Nanobody design against an XRE family transcriptional regulator

A tyrosine, set on a helix among leucines and lysines, was the most distinctive residue of the site examined on this target, an XRE family transcriptional regulator from Bacillaceae.

Target sequence: MRELNLDDLLELADEEDKLLNKKLKISKIIYETMKERNLSMKKVADQIEGIGSANISRIVHGENYKINALLKVLELLDLELEVVSKKVEK

Starting nanobody (VHH) sequence: QVQLQESGGGLVQAGGSLRLSCAASGNDFGLFKVGWYRQAPGKERELVASIFLGRFTNYADSVKGRFTISRDNAKNTVYLQMNSLKPEDTAVYYCAAVEPFLSNTIGYRPEDYDYWGQGTQVTVSS

That tyrosine was the target's Tyr31. Numbering ran sequentially along each chain and followed no antibody scheme. Nothing here was measured: the structures and the effects on binding came from a structure prediction model and were, presumably, fair guesses. Each mutant was made from the baseline, the best design up to that point, and compared with it. The first baseline was the starting nanobody, which could not be placed on the target with confidence.

The first mutant had histidine in place of Phe101, a CDR3 residue with no contacts that could yet be assigned. The replacement was predicted to impair binding. The placement remained uncertain, so contacts offered no explanation, though a more polar ring may have suited the position less well.

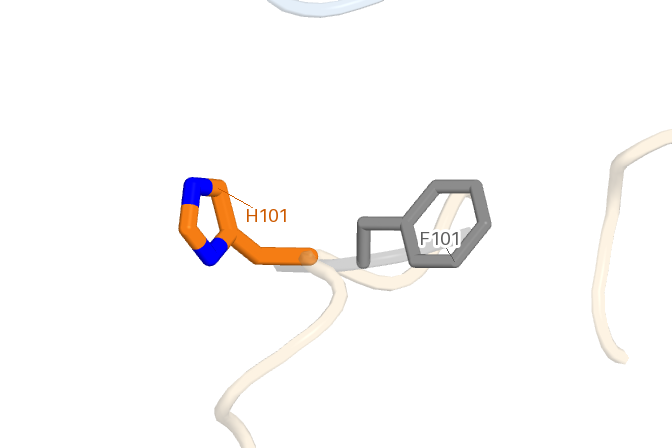
Histidine (orange) in place of the binder's Phe101 (gray), with the old binder laid onto the new pose and no target residue, elsewhere blue, near enough to draw. In every panel, a dashed line is a polar contact in that particular model; the text follows the consensus of the predictions, so the two can differ.

Next door in CDR3 came aspartate in place of Pro100, whose partners were likewise unknown. This was predicted to diminish binding. No reliable pose emerged, but proline restrains a backbone, and exchanging it for a more flexible, charged residue may have loosened the loop.

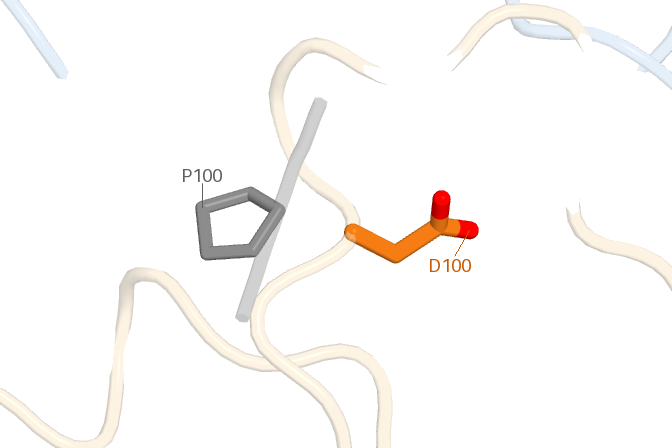
Aspartate in place of the binder's Pro100, with the old binder laid onto the new pose and no target residue in range.

In CDR2, glutamine was tried in place of Asn58, which also lacked defined contacts. Predicted binding stayed about the same, and the replacement was not kept. Lengthening an amide side chain by one carbon was a mild change, and the pose was still unsettled.

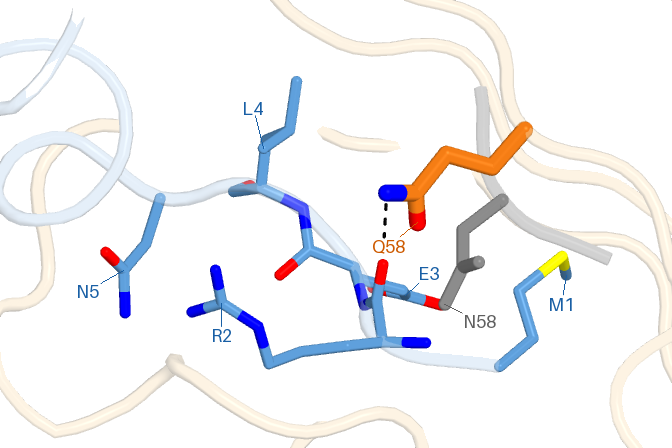
Glutamine in place of the binder's Asn58, with target residues Met1 through Asn5.

Asparagine in place of Ile106 altered another CDR3 residue with no assignable partners. It was predicted to leave binding essentially unchanged, so isoleucine stayed. Without a dependable pose for either design, the exchange of a hydrophobic side chain for a polar one could not be interpreted.

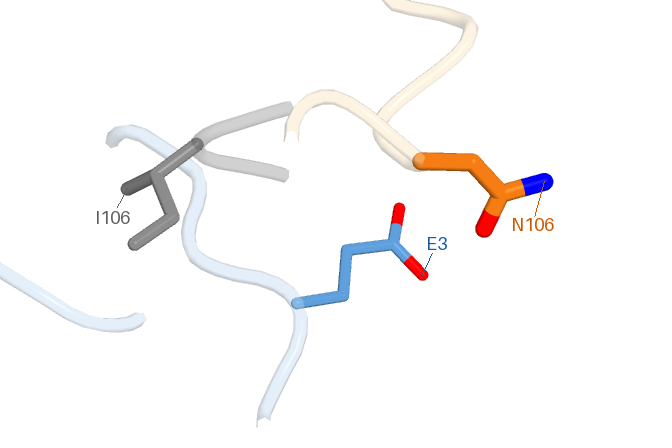
Asparagine in place of the binder's Ile106, with target Glu3 and the old binder laid onto the new pose.

The next mutant carried tyrosine in place of Phe56, a CDR2 residue whose contacts were undefined. The replacement was predicted to improve binding, and this mutant became the baseline. The nanobody now took a credible pose, with Tyr56 resting against the target's Leu12 and Leu20. The ring probably supplied hydrophobic packing while its hydroxyl suited a partly exposed position, although no hydrogen bond to the target appeared that would explain the gain.

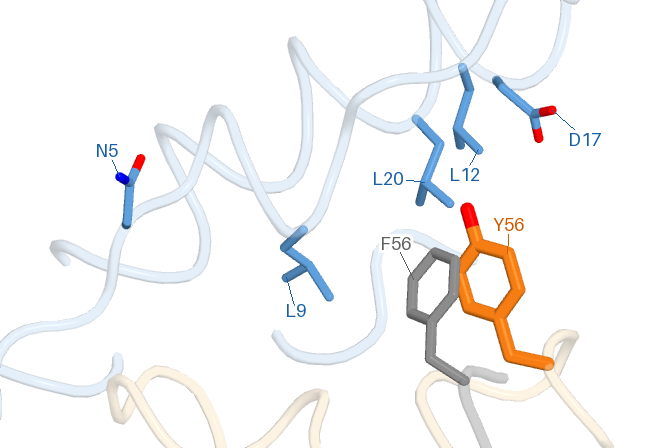
Tyrosine in place of the binder's Phe56, with target Asn5, Leu9, Leu12, Asp17 and Leu20.

With Tyr56 carried forward, arginine was put in place of Leu53, which lay in CDR2 against the target's Leu24 and His61. This was predicted to impair binding severely. The pose became uncertain, plausibly because a long, charged side chain was a poor substitute for leucine packed against leucine.

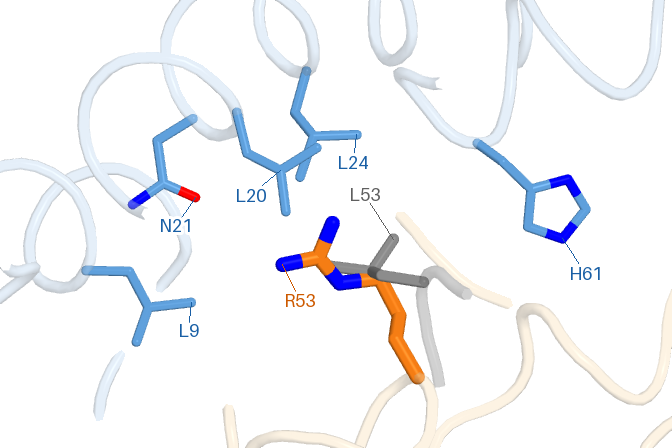
Arginine in place of the binder's Leu53, with target Leu9, Leu20, Asn21, Leu24 and His61.

Phenylalanine in place of Leu102 enlarged a CDR3 residue that only grazed the target's Arg2, Glu3 and Leu4. The larger residue was predicted to diminish binding, and its contacts could not be trusted. Such light contact did little to explain the loss, though a rigid ring may have fitted the loop less well.

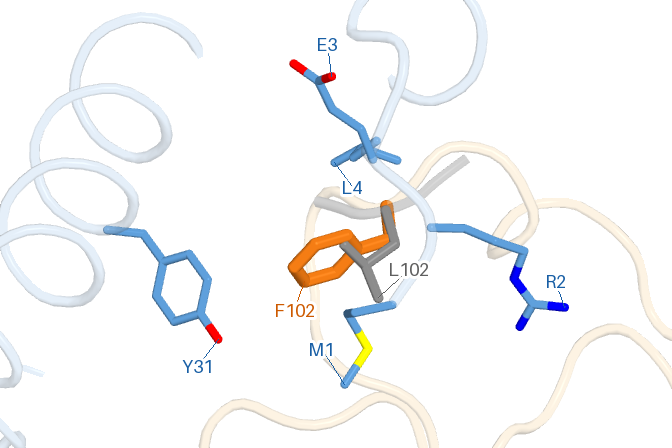
Phenylalanine in place of the binder's Leu102, with target Met1 through Leu4 and Tyr31.

Tyrosine was then tried in place of Phe101, whose ring in this baseline nestled among the target's Leu4, Leu24, Ser27, Lys28, Tyr31 and Val60. Adding the hydroxyl was predicted to impair binding. The mutant had no well-defined placement. The largely nonpolar pocket probably offered neither room nor a partner for a polar group, a reading that also fitted the earlier histidine.

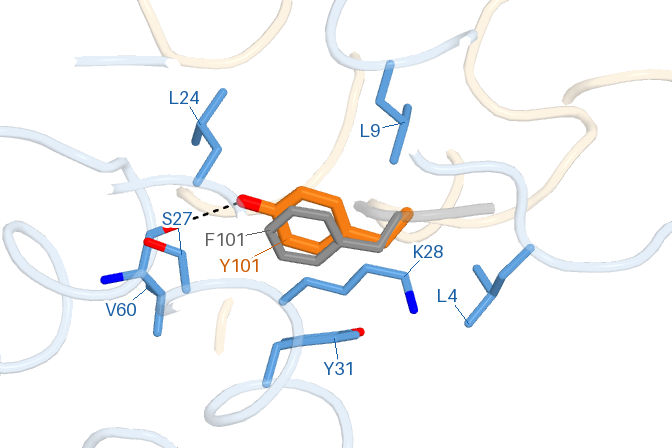
Tyrosine in place of the binder's Phe101, with target residues including Leu24, Ser27, Lys28, Tyr31 and Val60.

Further along CDR3, phenylalanine went in place of Ser103, which touched the target's Glu3 and shared a backbone-to-backbone hydrogen bond with it. The replacement was predicted to diminish binding. No firm pose remained, and the bulky ring may have kept the two backbones from pairing.

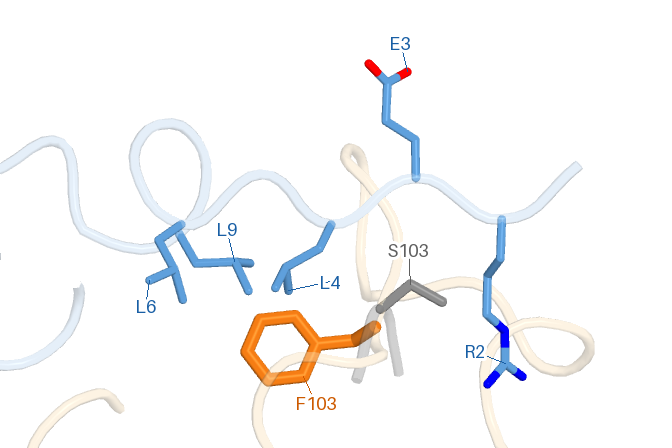
Phenylalanine in place of the binder's Ser103, with target Arg2, Glu3, Leu4, Leu6 and Leu9.

Another CDR3 mutant had tyrosine in place of Glu99, which formed a salt bridge with the target's Lys35. It was predicted to impair binding greatly, and the nanobody's position became doubtful. The likeliest cause was the loss of the negative charge that had complemented the lysine.

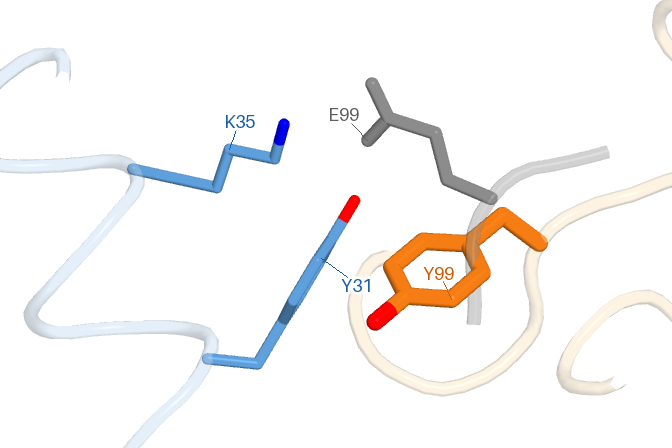
Tyrosine in place of the binder's Glu99, with target Tyr31 and Lys35.

Leucine in place of Phe52 changed a CDR2 residue that leaned on the target's Leu9. Although still hydrophobic, the new side chain was predicted to diminish binding sharply. Its contacts were unresolved, but leucine may have lacked the reach or the flat face needed to meet the target and support the neighbouring loops.

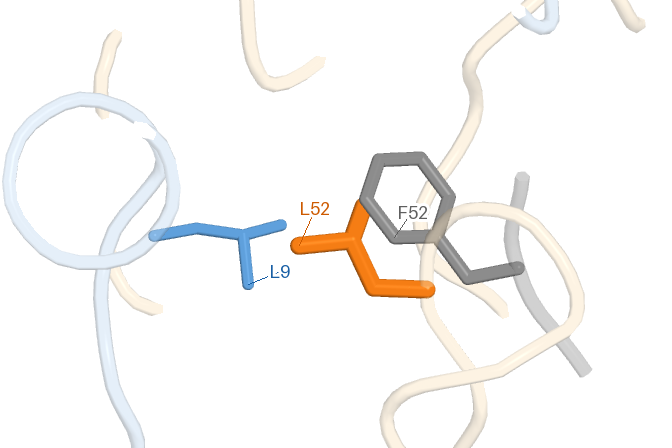
Leucine in place of the binder's Phe52, with target Leu9.

Back in CDR3, tryptophan was put in place of Asn104, which sat against the target's Arg2. This was predicted to impair binding and left no convincing pose. The large indole may have been hard to accommodate beside the target's N-terminal segment.

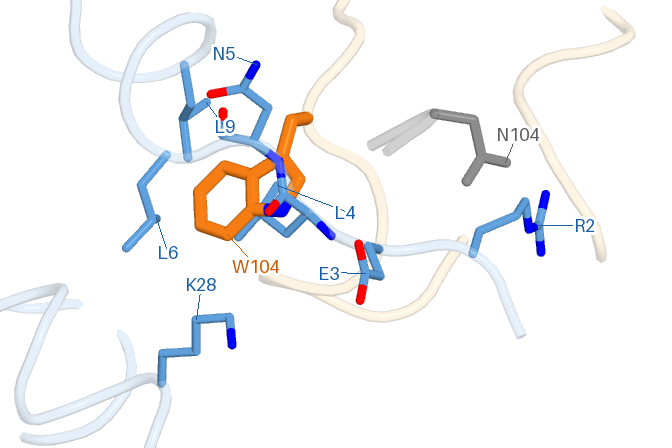
Tryptophan in place of the binder's Asn104, laid onto the earlier pose, with target Arg2 through Leu6, Leu9 and Lys28.

Aspartate in place of Ser103 revisited the binder residue whose backbone paired with the target's Glu3. The replacement was predicted to diminish binding, with the placement again unclear. Repulsion from Glu3 was possible, but since phenylalanine had also fared poorly, the simpler inference was that this spot favored a small side chain.

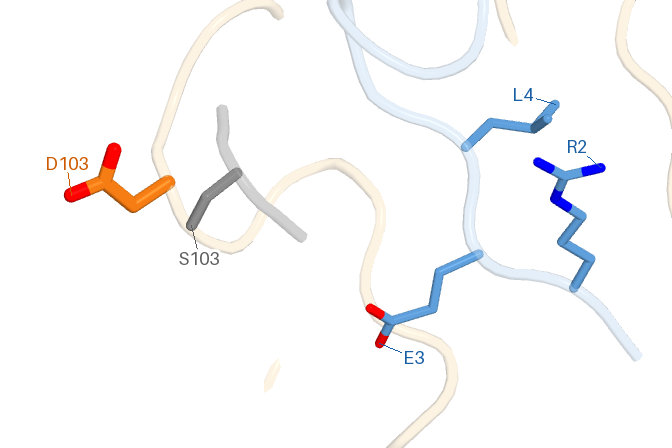
Aspartate in place of the binder's Ser103, with target Arg2, Glu3 and Leu4.

Serine was next tried in place of Phe101, the CDR3 ring in the pocket bounded by the target's Leu24, Tyr31, Val60 and their neighbours. It was predicted to impair binding severely. New contacts could not be assigned, but serine would presumably have left the pocket mostly empty. Histidine and tyrosine had each cost less against their own baselines, suggesting that both ring bulk and nonpolar character mattered.

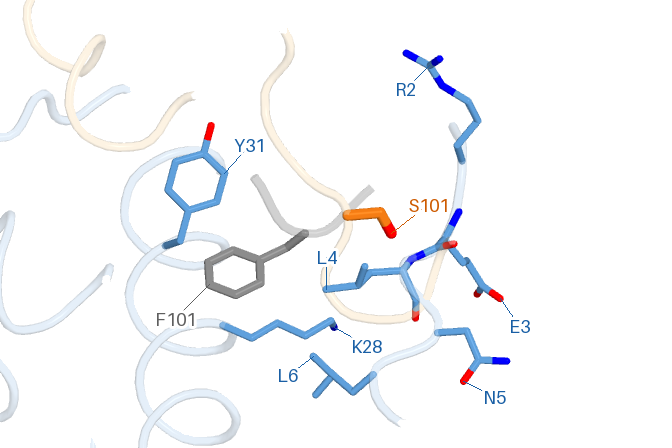
Serine in place of the binder's Phe101, laid onto the earlier pose, with target Arg2 through Leu6, Lys28 and Tyr31.

Tyrosine in place of Asn104 returned to the CDR3 residue beside the target's Arg2. The change was predicted to diminish binding, and the mutant could not be positioned reliably. Together with tryptophan, it suggested that large aromatics crowded this stretch, or that asparagine helped the loop hold its shape.

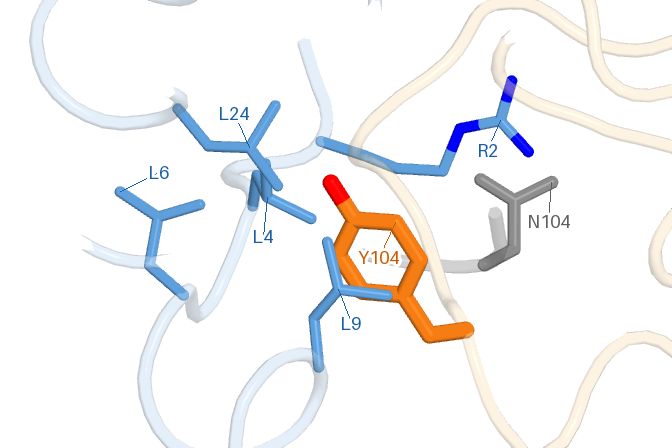
Tyrosine in place of the binder's Asn104, laid onto the earlier pose, with target Arg2, Leu4, Leu6, Leu9 and Leu24.

In CDR1, asparagine went in place of Lys33, which made no consistent contact with the target. The replacement was predicted to boost binding greatly, and this mutant became the baseline. Asn33 had no lasting target contact either, but the nanobody shifted its pose. The backbone hydrogen bond to the target's His61 passed from the binder's Gly30 to its Leu31. The binder's Arg55 gave up a salt bridge with the target's Asp17 and contact with Leu20, and instead hydrogen-bonded to the target backbone at His61 and Gly62. The benefit therefore seemed indirect: removing a long, positive side chain may have let the loops settle better against a lysine-bearing surface.

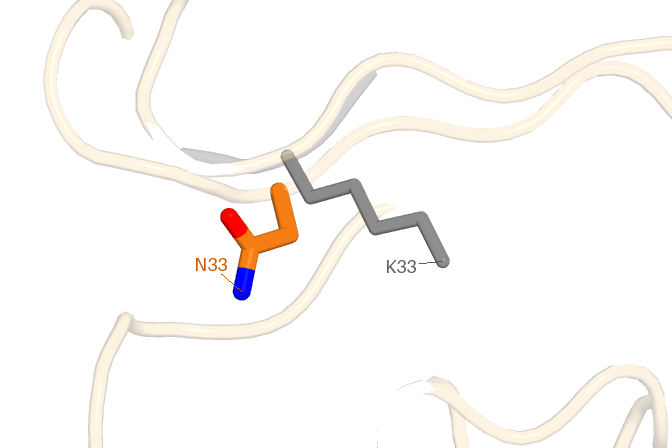
Asparagine in place of the binder's Lys33, with no target residue near enough to draw.

With Asn33 and Tyr56 both retained, glutamine was tried in place of Leu31. This CDR1 leucine lay among the target's Tyr31, Met41, Ser57, Val60 and His61, with its backbone bonded to the histidine. Glutamine was predicted to impair binding heavily. The pose lost definition, probably because a polar amide was costly to bury in a patch that suited leucine.

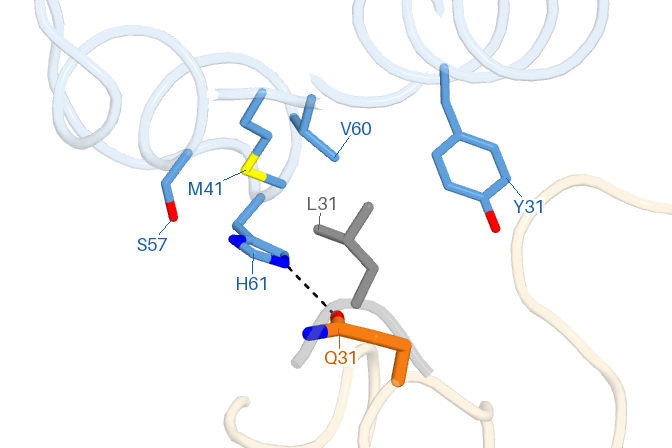
Glutamine in place of the binder's Leu31, with target Tyr31, Met41, Ser57, Val60 and His61.

Threonine in place of Tyr108 shortened a CDR3 residue that had no persistent target partner. It was predicted to make little difference to binding and was not carried forward. Thr108 just brushed the target's Met1, while the binder's Ile106 lost contact with the target's Leu9. Neither that contact nor the ring at position 108 appeared to be essential.

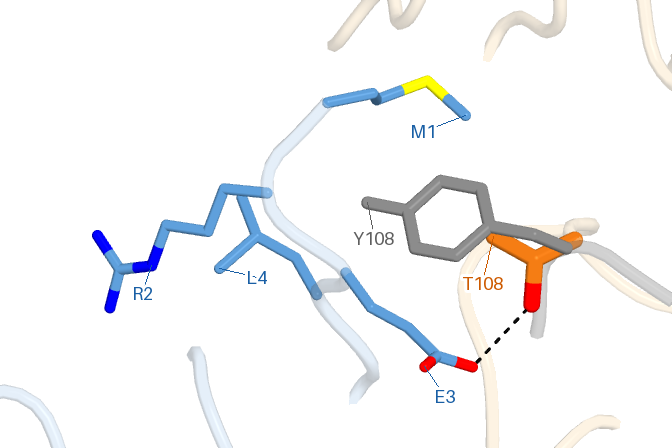
Threonine in place of the binder's Tyr108, with target Met1, Arg2, Glu3 and Leu4.

Serine was put in place of Asp28, a CDR1 residue that rested on the target's Ser40 and Met41 and hydrogen-bonded to the Met41 backbone. This was predicted to diminish binding markedly, leaving no trustworthy pose. Met41 lay at the start of a target helix, where exposed backbone amides commonly welcome a carboxylate, and the shorter, neutral serine probably could not fill that role.

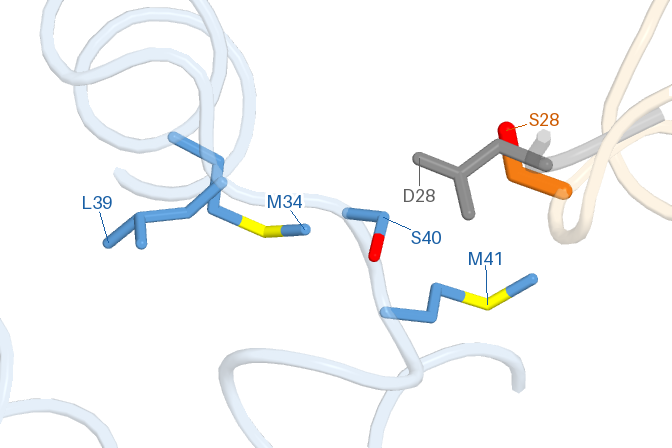
Serine in place of the binder's Asp28, laid onto the earlier pose, with target Met34, Leu39, Ser40 and Met41.

The best design overall carried tyrosine in place of Phe56 and asparagine in place of Lys33. Together they were predicted to improve binding greatly over the start, with moderate confidence in the modelled interface.

Final nanobody sequence: QVQLQESGGGLVQAGGSLRLSCAASGNDFGLFNVGWYRQAPGKERELVASIFLGRYTNYADSVKGRFTISRDNAKNTVYLQMNSLKPEDTAVYYCAAVEPFLSNTIGYRPEDYDYWGQGTQVTVSS

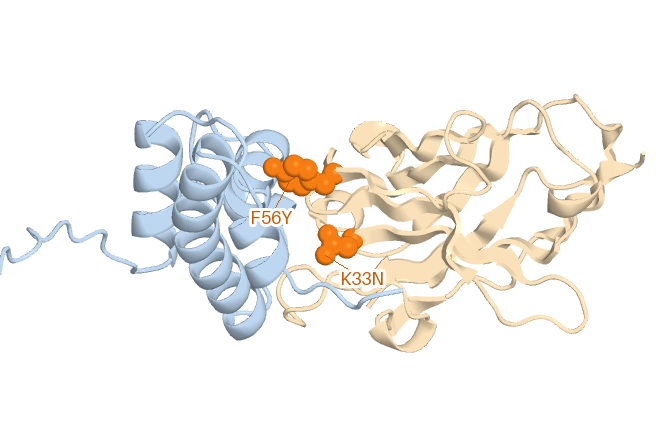
The whole final complex, with the target pale blue, the binder pale orange and the binder's Asn33 and Tyr56 side chains as orange spheres.

The predictions favored a binder with a hydrophobic centre around the target's Tyr31. The binder's Phe101 filled the pocket formed, in the final pose, by the target's Leu6, Leu24, Ser27, Lys28, Tyr31 and Val60, and it was preferred to histidine, tyrosine and serine. The binder's Pro100 lay against Tyr31, and its Leu31 covered the adjoining target patch at Met41, Val60 and His61. In CDR2, the preferred residues were Leu53 against the target's Leu24 and His61, and Tyr56 against the target's Leu20.

Around that centre, the predictions favored two acidic anchors on the binder: Asp28 at the backbone of the target's Met41, and Glu99 forming a salt bridge with the target's Lys35 and a hydrogen bond with Tyr31. They also favored asparagine over lysine at binder position 33, in a pose where the binder's Arg55, itself never varied, reached the target backbone at His61 and Gly62. They argued against polar or charged replacements at binder positions 31, 53, 100 and 101, against removing either acidic anchor, and against aromatics at 102 to 104 or aspartate at 103. Phenylalanine was also preferred to leucine at binder position 52, although that preference, like those at 102 to 104, was tested only before the pose shifted.